# Reshaping a nanobody against HPr

The nanobody covers a largely helical face of HPr, a phosphocarrier protein from Bacillaceae. Hydrophobic side chains lie across this surface, bordered by charged and polar residues and neighbouring loops.

Target: MIKKQFIVNKETGFARPAILLVSLAHPFASDIFLECRGKRINLKHSPKSIMDIMDLEIKPGTEIYLKAIGADEVQAIEMIKDSLIKNDYVQ

Starting nanobody: QVQLQESGGGLVQAGGSLRLSCVASGRMSSDYVTVWFRQAPGKERKFVAAIEDERTYYAESVKGRFTISRDNAKNTVHLQMNSLKPEDTAVYYCHSVDTVLLRFYWGKGTQVTVSS

Folding the sequences together gives this model.
């Protein structure tokens, strides 16, 4: 199990980050979760996952966590982290 | 719309090489992520390699033997597989995410068989 913390960067809705997270999580065998304010959302349950993320109303400066459990958990977290940073969604 | 087509699979002896290609039909943005994964009969799928821009990611079991690369002019991602082992035998799949348009695609896979 690997868990990583992020601080959300400039963002007006979190819709694009939510879609990116769900899309990038899809090919990995691991279970991958977004955690925010004590709520945990499985990223593999699209499209429900996207709606659940949007219901969190994540804003700039919000702390979020990505958690992965499975054989490819390390690669999943590292790739998703790098993509979030590249797209300026997190610090 | 955009579809992915894997090719380059086949039968090869242990120690040999194969080059897989993942070709997108249609126009992809210049910024997309591609992931190769594989699945052997009766086994869970396993991550193999991924590429975003110049960043590459490899499973430990293939590091040093496999190389992922991208040819944006042809919307193609390659997986060069060297020093192949019988345990590399699987169907190899590519999955791509266009990070500008936020669309994702997957292929039907290509068989790789490595004999002793």
């Amino acid at each position: 199990m690997i868990k990583k913390q992020f601080i959300v960067n400039k963002e007006t809705g979190f819709a694009r980050p939510a879609i990116l997270l769900v899309s990038l999580a899809h090919p990995f065998a691991s279970d991958i979760f977004l955690e925010c304010r004590g709520k945990r959302i499985n990223l593999k349950h699209s499209p429900k996952s996207i709606m659940d993320i949007m219901d969190l109303e994540i804003k700039p400066g919000t702390e979020i966590y990505l958690k992965a459990i499975g054989a490819d958990e390390v690669q999943a977290i590292e790739m998703i982290k790098d993509s979030l940073i590249k797209n300026d969604y997190v610090q | 719309q955009v579809q992915l087509q894997e090719s380059g699979g086949g039968l090869v002896q242990a120690g040999g090489s194969l080059r897989l290609s993942c070709v997108a039909s249609g126009r992809m943005s210049s910024d997309y992520v591609t992931v190769w994964f594989r699945q052997a009969p009766g086994k869970e799928r396993k991550f193999v390699a991924a590429i975003e821009d110049e960043r590459t990611y490899y499973a430990e079991s293939v590091k040093g033997r496999f190389t992922i690369s991208r040819d944006n002019a042809k919307n193609t991602v390659h997986l060069q597989m060297n020093s192949l082992k019988p345990e590399d035998t699987a169907v190899y799949y590519c999955h791509s995410v266009d990070t500008v348009l936020l669309r994702f695609y997957w292929g039907k896979g290509t068989q790789v068989t490595v004999s002793s």

Numbering is sequential along each chain, not an antibody scheme. All structures and outcomes here come from comparing computed models, not from measurement. Every mutation is in the nanobody, and each design is built on and compared with the incumbent, the best so far.

## D31→N/E52→Q/R55→K

What happens when acids in CDR1 and CDR2 become amides, and a CDR2 arginine becomes lysine?

Prediction: The modelled interaction gets stronger, and this design becomes the incumbent. N31 trades a salt bridge with target K86 for a hydrogen bond to N87, while Q52 keeps the bond to S83. K55 pairs with both target E78 and D82, where arginine reached only D82. Less negative charge may suit this acidic stretch, but no mutation can be credited alone.

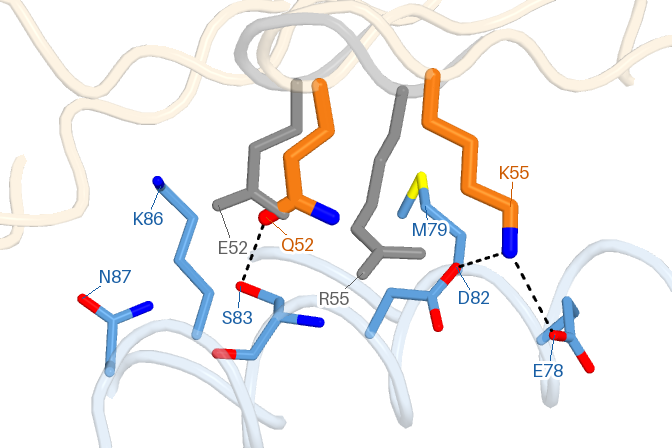
E52→Q and R55→K near target E78, D82, S83 and K86, with old side chains gray, new ones orange and target residues blue. In every panel, a dashed line is a polar contact in that particular model; some don't hold up in repeat predictions, and the text doesn't count them.

## A59→I

How does a larger, branched side chain fare in CDR2?

Prediction: The modelled interaction is essentially unchanged, so the incumbent stays. Alanine grazes target Q75, whereas isoleucine rests against D72. A charged partner probably offers little to a hydrocarbon.

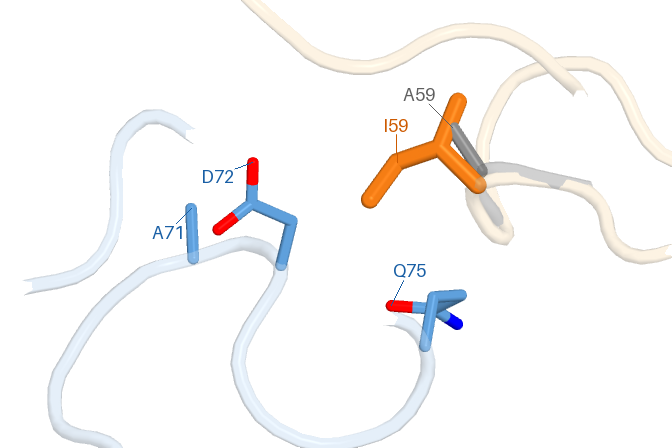
A59→I beside target A71, D72 and Q75.

## K55→R/Y57→D/F104→L

What follows from arginine and aspartate in CDR2, with leucine in CDR3?

Prediction: This design is far less likely to bind, by the model. It has no reliable placement, so its contacts are unknown. In the incumbent, Y57 lies against target E78, M79 and D82. Aspartate there might be repelled by the acids, though the other mutations could contribute.

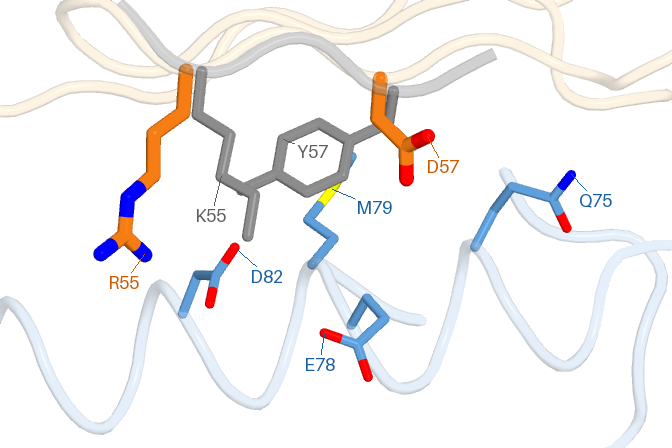
Y57→D and K55→R near target E78, M79 and D82.

## L102→F

What does an aromatic ring do at this CDR3 position?

Prediction: The modelled interaction strengthens, and F102 is carried forward. Leucine touches target R16, I19 and L20; phenylalanine keeps R16 and I19, perhaps covering them better with its flat face. Elsewhere, binder F47 gains a backbone hydrogen bond with target P27, and H95 bonds to S23, while binder V33 loses contact with L24 and M79.

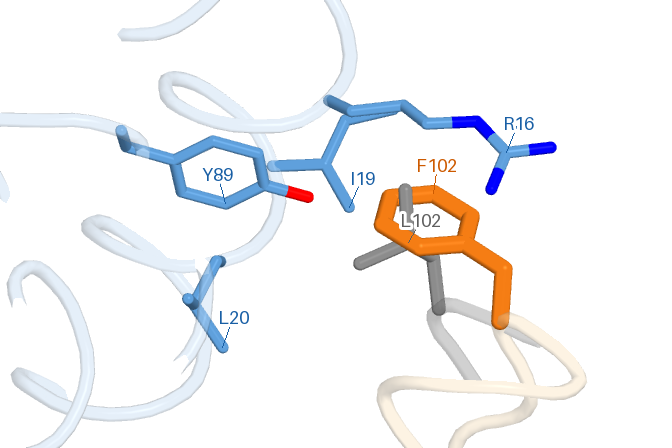
L102→F beside target R16, I19 and L20.

## D53→E

Does the length of this CDR2 acid matter?

Prediction: Binding is about equally likely, by the model, and D53 stays. Both acids form a salt bridge with target K86, whose flexible side chain can presumably accommodate either length.

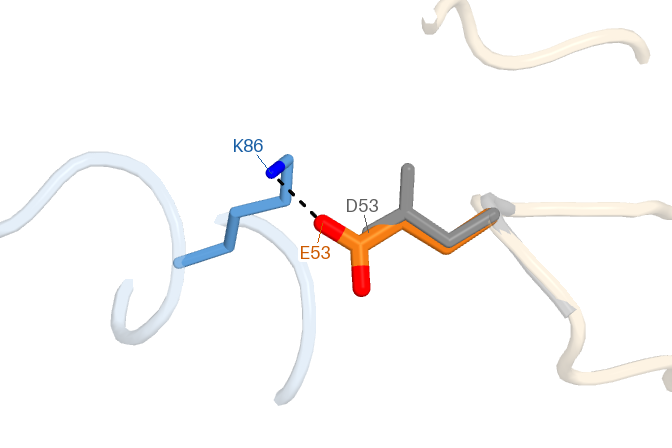
D53→E beside target K86.

## D53→T

What if the same position is small and neutral?

Prediction: The modelled interaction holds level, leaving the incumbent in place. Threonine gives up the salt bridge and only brushes target K86, while binder Q52 gains a hydrogen bond to the backbone of M79. The bridge appears dispensable.

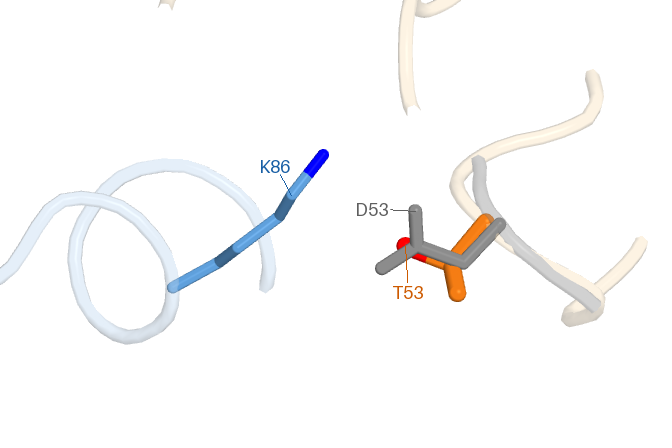
D53→T beside target K86.

## F104→Y

What comes of adding a hydroxyl to this CDR3 ring?

Prediction: The modelled interaction gets much weaker. In the incumbent, phenylalanine nestles against target I19, L20 and S23; tyrosine keeps only a glancing contact with S23. The hydrogen bonds from binder F47 and H95 also disappear. The hydroxyl may be too bulky or polar for this mostly hydrophobic spot.

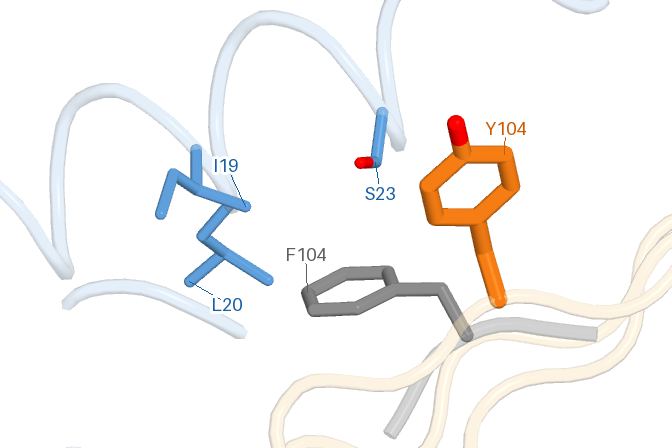
F104→Y beside target I19, L20 and S23.

## D53→N

How does an amide compare with the acid in CDR2?

Prediction: The model sees no real difference, and D53 remains. Asparagine replaces the salt bridge to target K86 with a hydrogen bond, suggesting that charge is optional here.

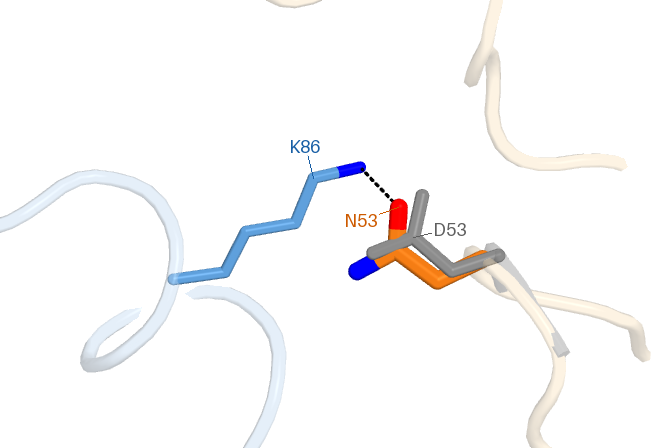
D53→N beside target K86.

## Y58→S/A59→S/H95→P

What is the effect of two serines in CDR2 and a proline in CDR3?

Prediction: Binding becomes much less likely, by the model. The serines preserve the earlier contacts with target Q75. Proline touches target P27 but cannot make histidine's hydrogen bond to S23, and binder T99 loses N87. Proline may distort the base of CDR3, although its effect is not isolated.

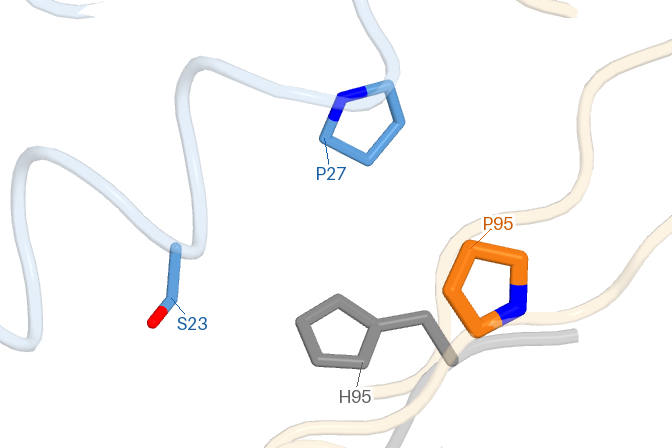
H95→P near target S23 and P27.

## N31→Q/V35→I/F102→M

How do slightly larger CDR1 residues combine with methionine in CDR3?

Prediction: The modelled interaction weakens. Q31 meets target K86 more fully, I35 retains P27 and M79, and M102 retains R16 and I19. However, binder T99 and F104 lose target L20, and F47 loses its backbone bond. Keeping the same local partners does not seem to guarantee the same overall fit.

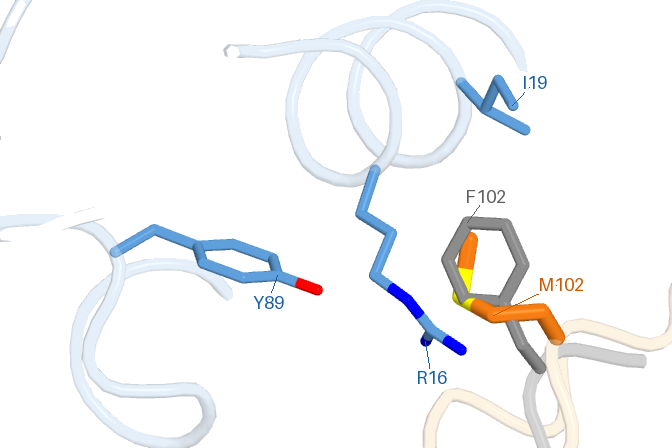
F102→M beside target R16, I19 and Y89.

## Y57→K

What happens with a positive charge in place of this CDR2 ring?

Prediction: The nanobody is far less likely to bind, by the model, and no dependable arrangement emerges. Lysine might seem suited to target E78 and D82, but tyrosine both covers M79 and hydrogen-bonds to D82. Charge alone apparently cannot replace that combination.

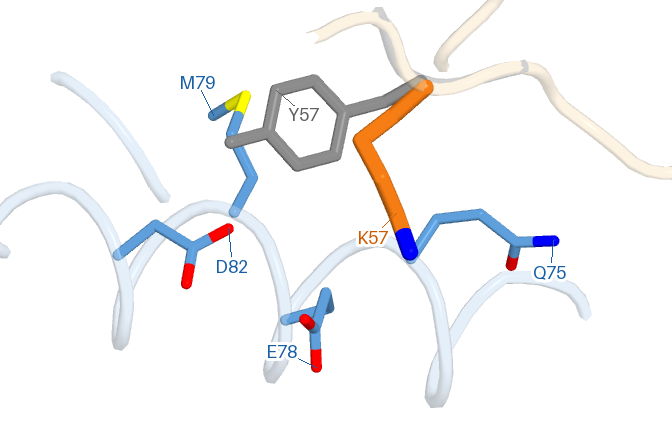
Y57→K laid onto the earlier design's pose, near target E78, M79 and D82.

## F102→E

How does an acid fare at this CDR3 site?

Prediction: The modelled interaction is much weaker. Glutamate forms a salt bridge with target R16 but abandons I19, and binder F104 loses L20. An exposed ion pair probably repays little of the lost hydrophobic contact.

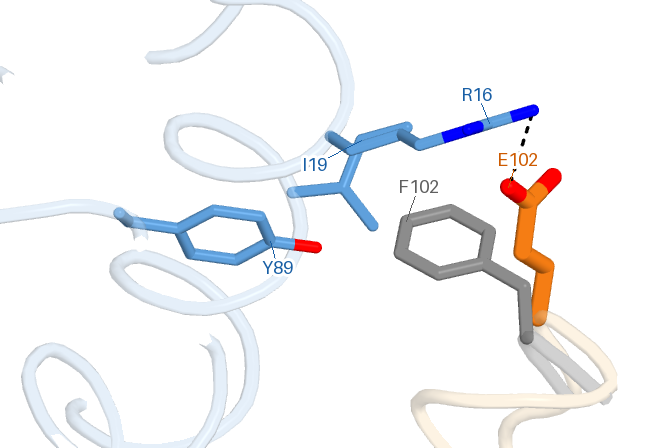
F102→E beside target R16, I19 and Y89.

## N31→L

What does a hydrophobic residue do here in CDR1?

Prediction: Binding is less likely, by the model. The incumbent's asparagine only skims target K86, and leucine finds no lasting partner. Binder D53 also sits less closely against K86, and F104 loses L20. The cost may be indirect, since so little local contact changes.

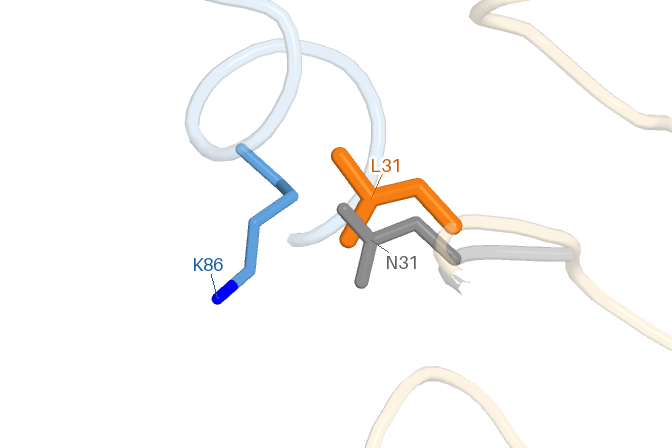
N31→L near target K86.

## M28→L/Q52→E/K55→S

What results from leucine in CDR1 with glutamate and serine in CDR2?

Prediction: The modelled interaction weakens sharply. Position 28 stays clear of the target, and E52 keeps the hydrogen bond to S83. Serine loses lysine's salt bridges to target E78 and D82. Removing a positive charge while adding a negative one near those acids is a plausible cause.

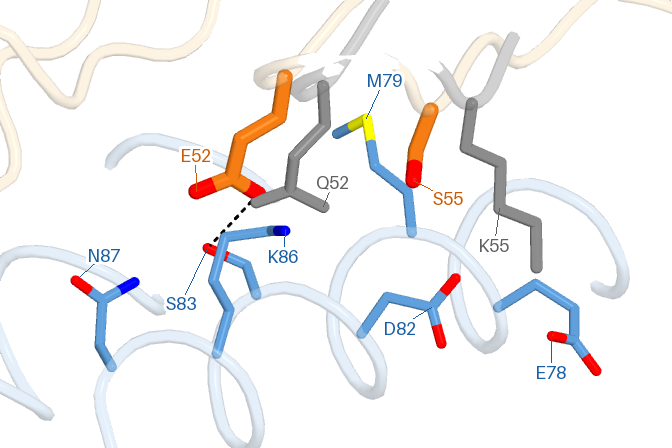
Q52→E and K55→S near target E78, D82, S83 and K86.

## Y57→F

What changes when this CDR2 ring has no hydroxyl?

Prediction: The design is much less likely to bind, by the model. Phenylalanine still lies against target E78, M79 and D82, but the hydrogen bond to D82 is gone, as is binder K55's bridge to E78. The hydroxyl seems to anchor this polar network.

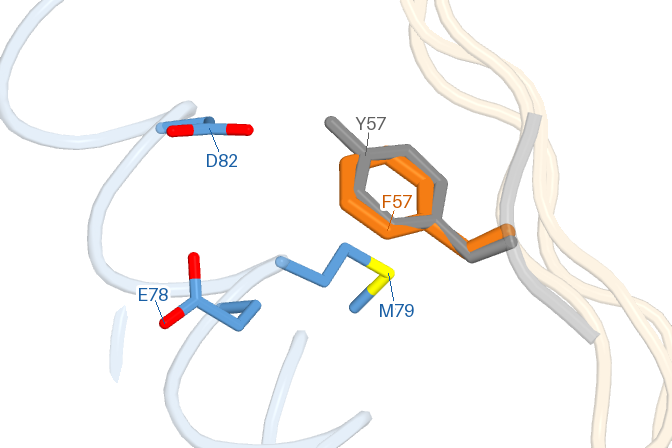
Y57→F beside target E78, M79 and D82.

## Q52→S/F102→L/F104→A

How do smaller side chains across CDR2 and CDR3 perform?

Prediction: The modelled interaction gets weaker. S52 loses the hydrogen bond to target S83, and A104 no longer reaches I19, L20 or S23. L102 keeps R16 and I19 and adds L20. Leucine alone already trails phenylalanine at 102, so the share of the other mutations is unclear.

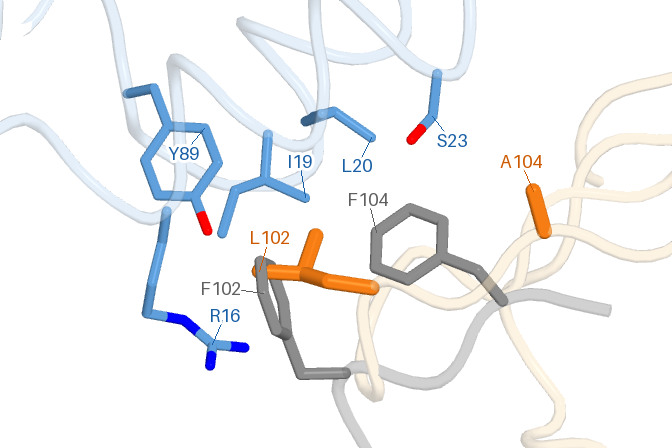
F102→L and F104→A near target R16, I19, L20 and S23.

## K55→F/Y58→N/F102→D

What about phenylalanine and asparagine in CDR2, with aspartate in CDR3?

Prediction: By the model, binding is far less likely. F55 forfeits the bridges to target E78 and D82, and N58 loses the backbone bond to Q75. D102 pairs with target R16 but leaves I19, echoing glutamate. Any of these losses could contribute.

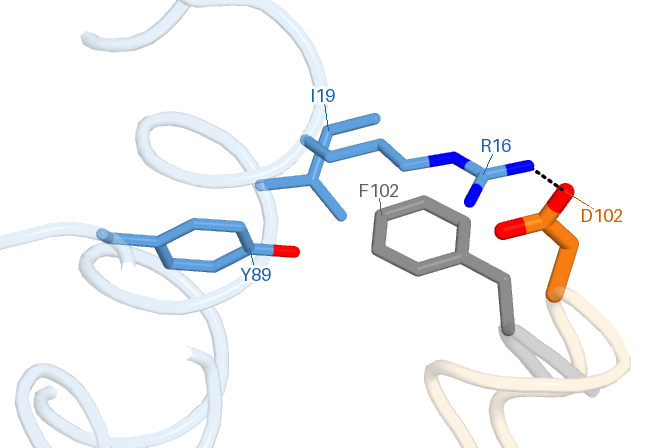
F102→D beside target R16, I19 and Y89.

## A50→N

What happens when this small CDR2 residue becomes an amide?

Prediction: Binding becomes far less likely, by the model, which cannot place the nanobody with confidence. Alanine lightly touches target M79. A larger, polar group may crowd this hydrophobic area, but there are no new contacts to check that against.

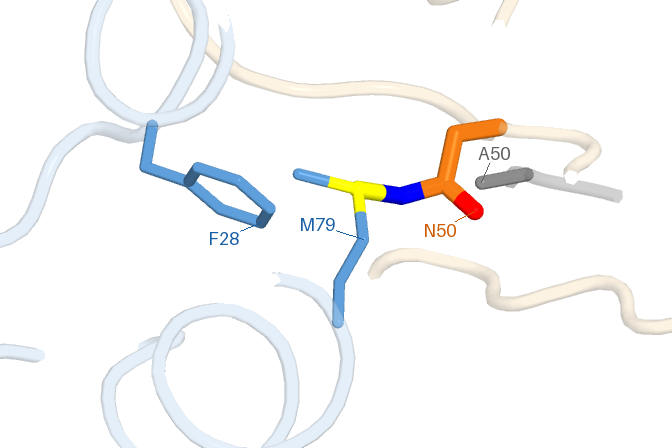
A50→N near target F28 and M79.

## D53→F/Y58→W/F102→S

How do larger aromatics in CDR2 combine with serine in CDR3?

Prediction: The modelled interaction is weaker. F53 touches target K86 without a salt bridge, W58 loses the backbone bond to Q75, and S102 keeps R16 but not I19. Since position 53 tolerates other neutral residues, the mutations at 58 and 102 are likelier causes.

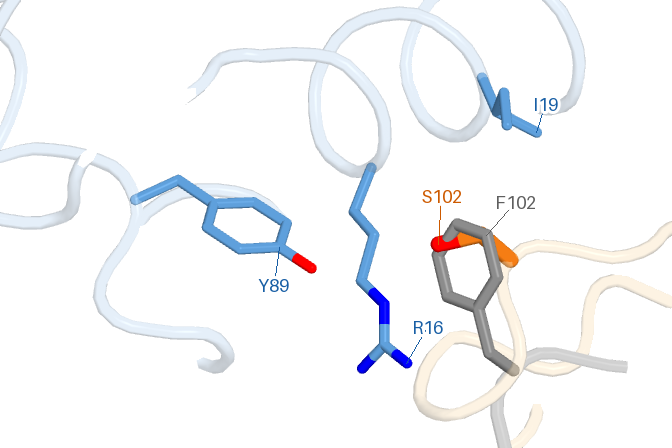
F102→S beside target R16, I19 and Y89.

## The resulting nanobody

The overall best carries D31→N/E52→Q/R55→K/L102→F. Its modelled interaction is much stronger than the starting design's, and its interface is predicted with confidence.

Final sequence: QVQLQESGGGLVQAGGSLRLSCVASGRMSSNYVTVWFRQAPGKERKFVAAIQDEKTYYAESVKGRFTISRDNAKNTVHLQMNSLKPEDTAVYYCHSVDTVLFRFYWGKGTQVTVSS

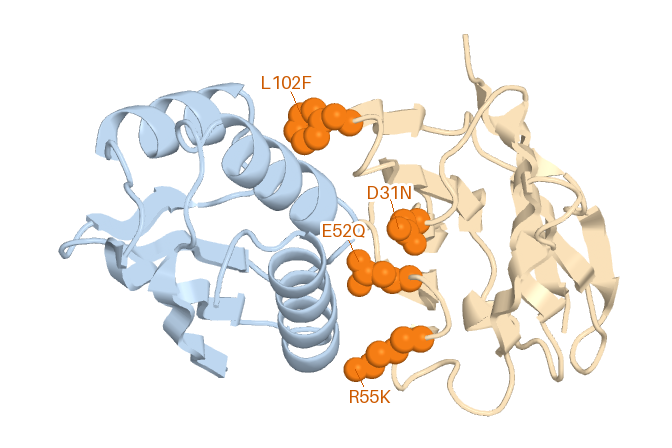
The whole complex, with HPr pale blue, the nanobody pale orange and side chains that differ from the start as orange spheres.

## What HPr wants from a binder

The predictions favor phenylalanines at binder 102 and 104, covering the target patch of R16, I19, L20 and S23. Across the interface, they favor Y57, with its ring over target M79 and its hydroxyl bonded to D82. The best designs also have K55 pairing with target E78 and D82, and amides at 31 and 52, though these never change in a way that separates all their contributions.

Binder R45 and F47 hold the target's H26–F28 region, while H95 and T99 hydrogen-bond to S23 and N87; their side-chain preferences are not isolated. Position 53 accepts acidic or neutral polar residues, and 59 accepts isoleucine.

The predictions argue against an acid at 102, tyrosine at 104, phenylalanine or lysine at 57, asparagine at 50 and leucine at 31.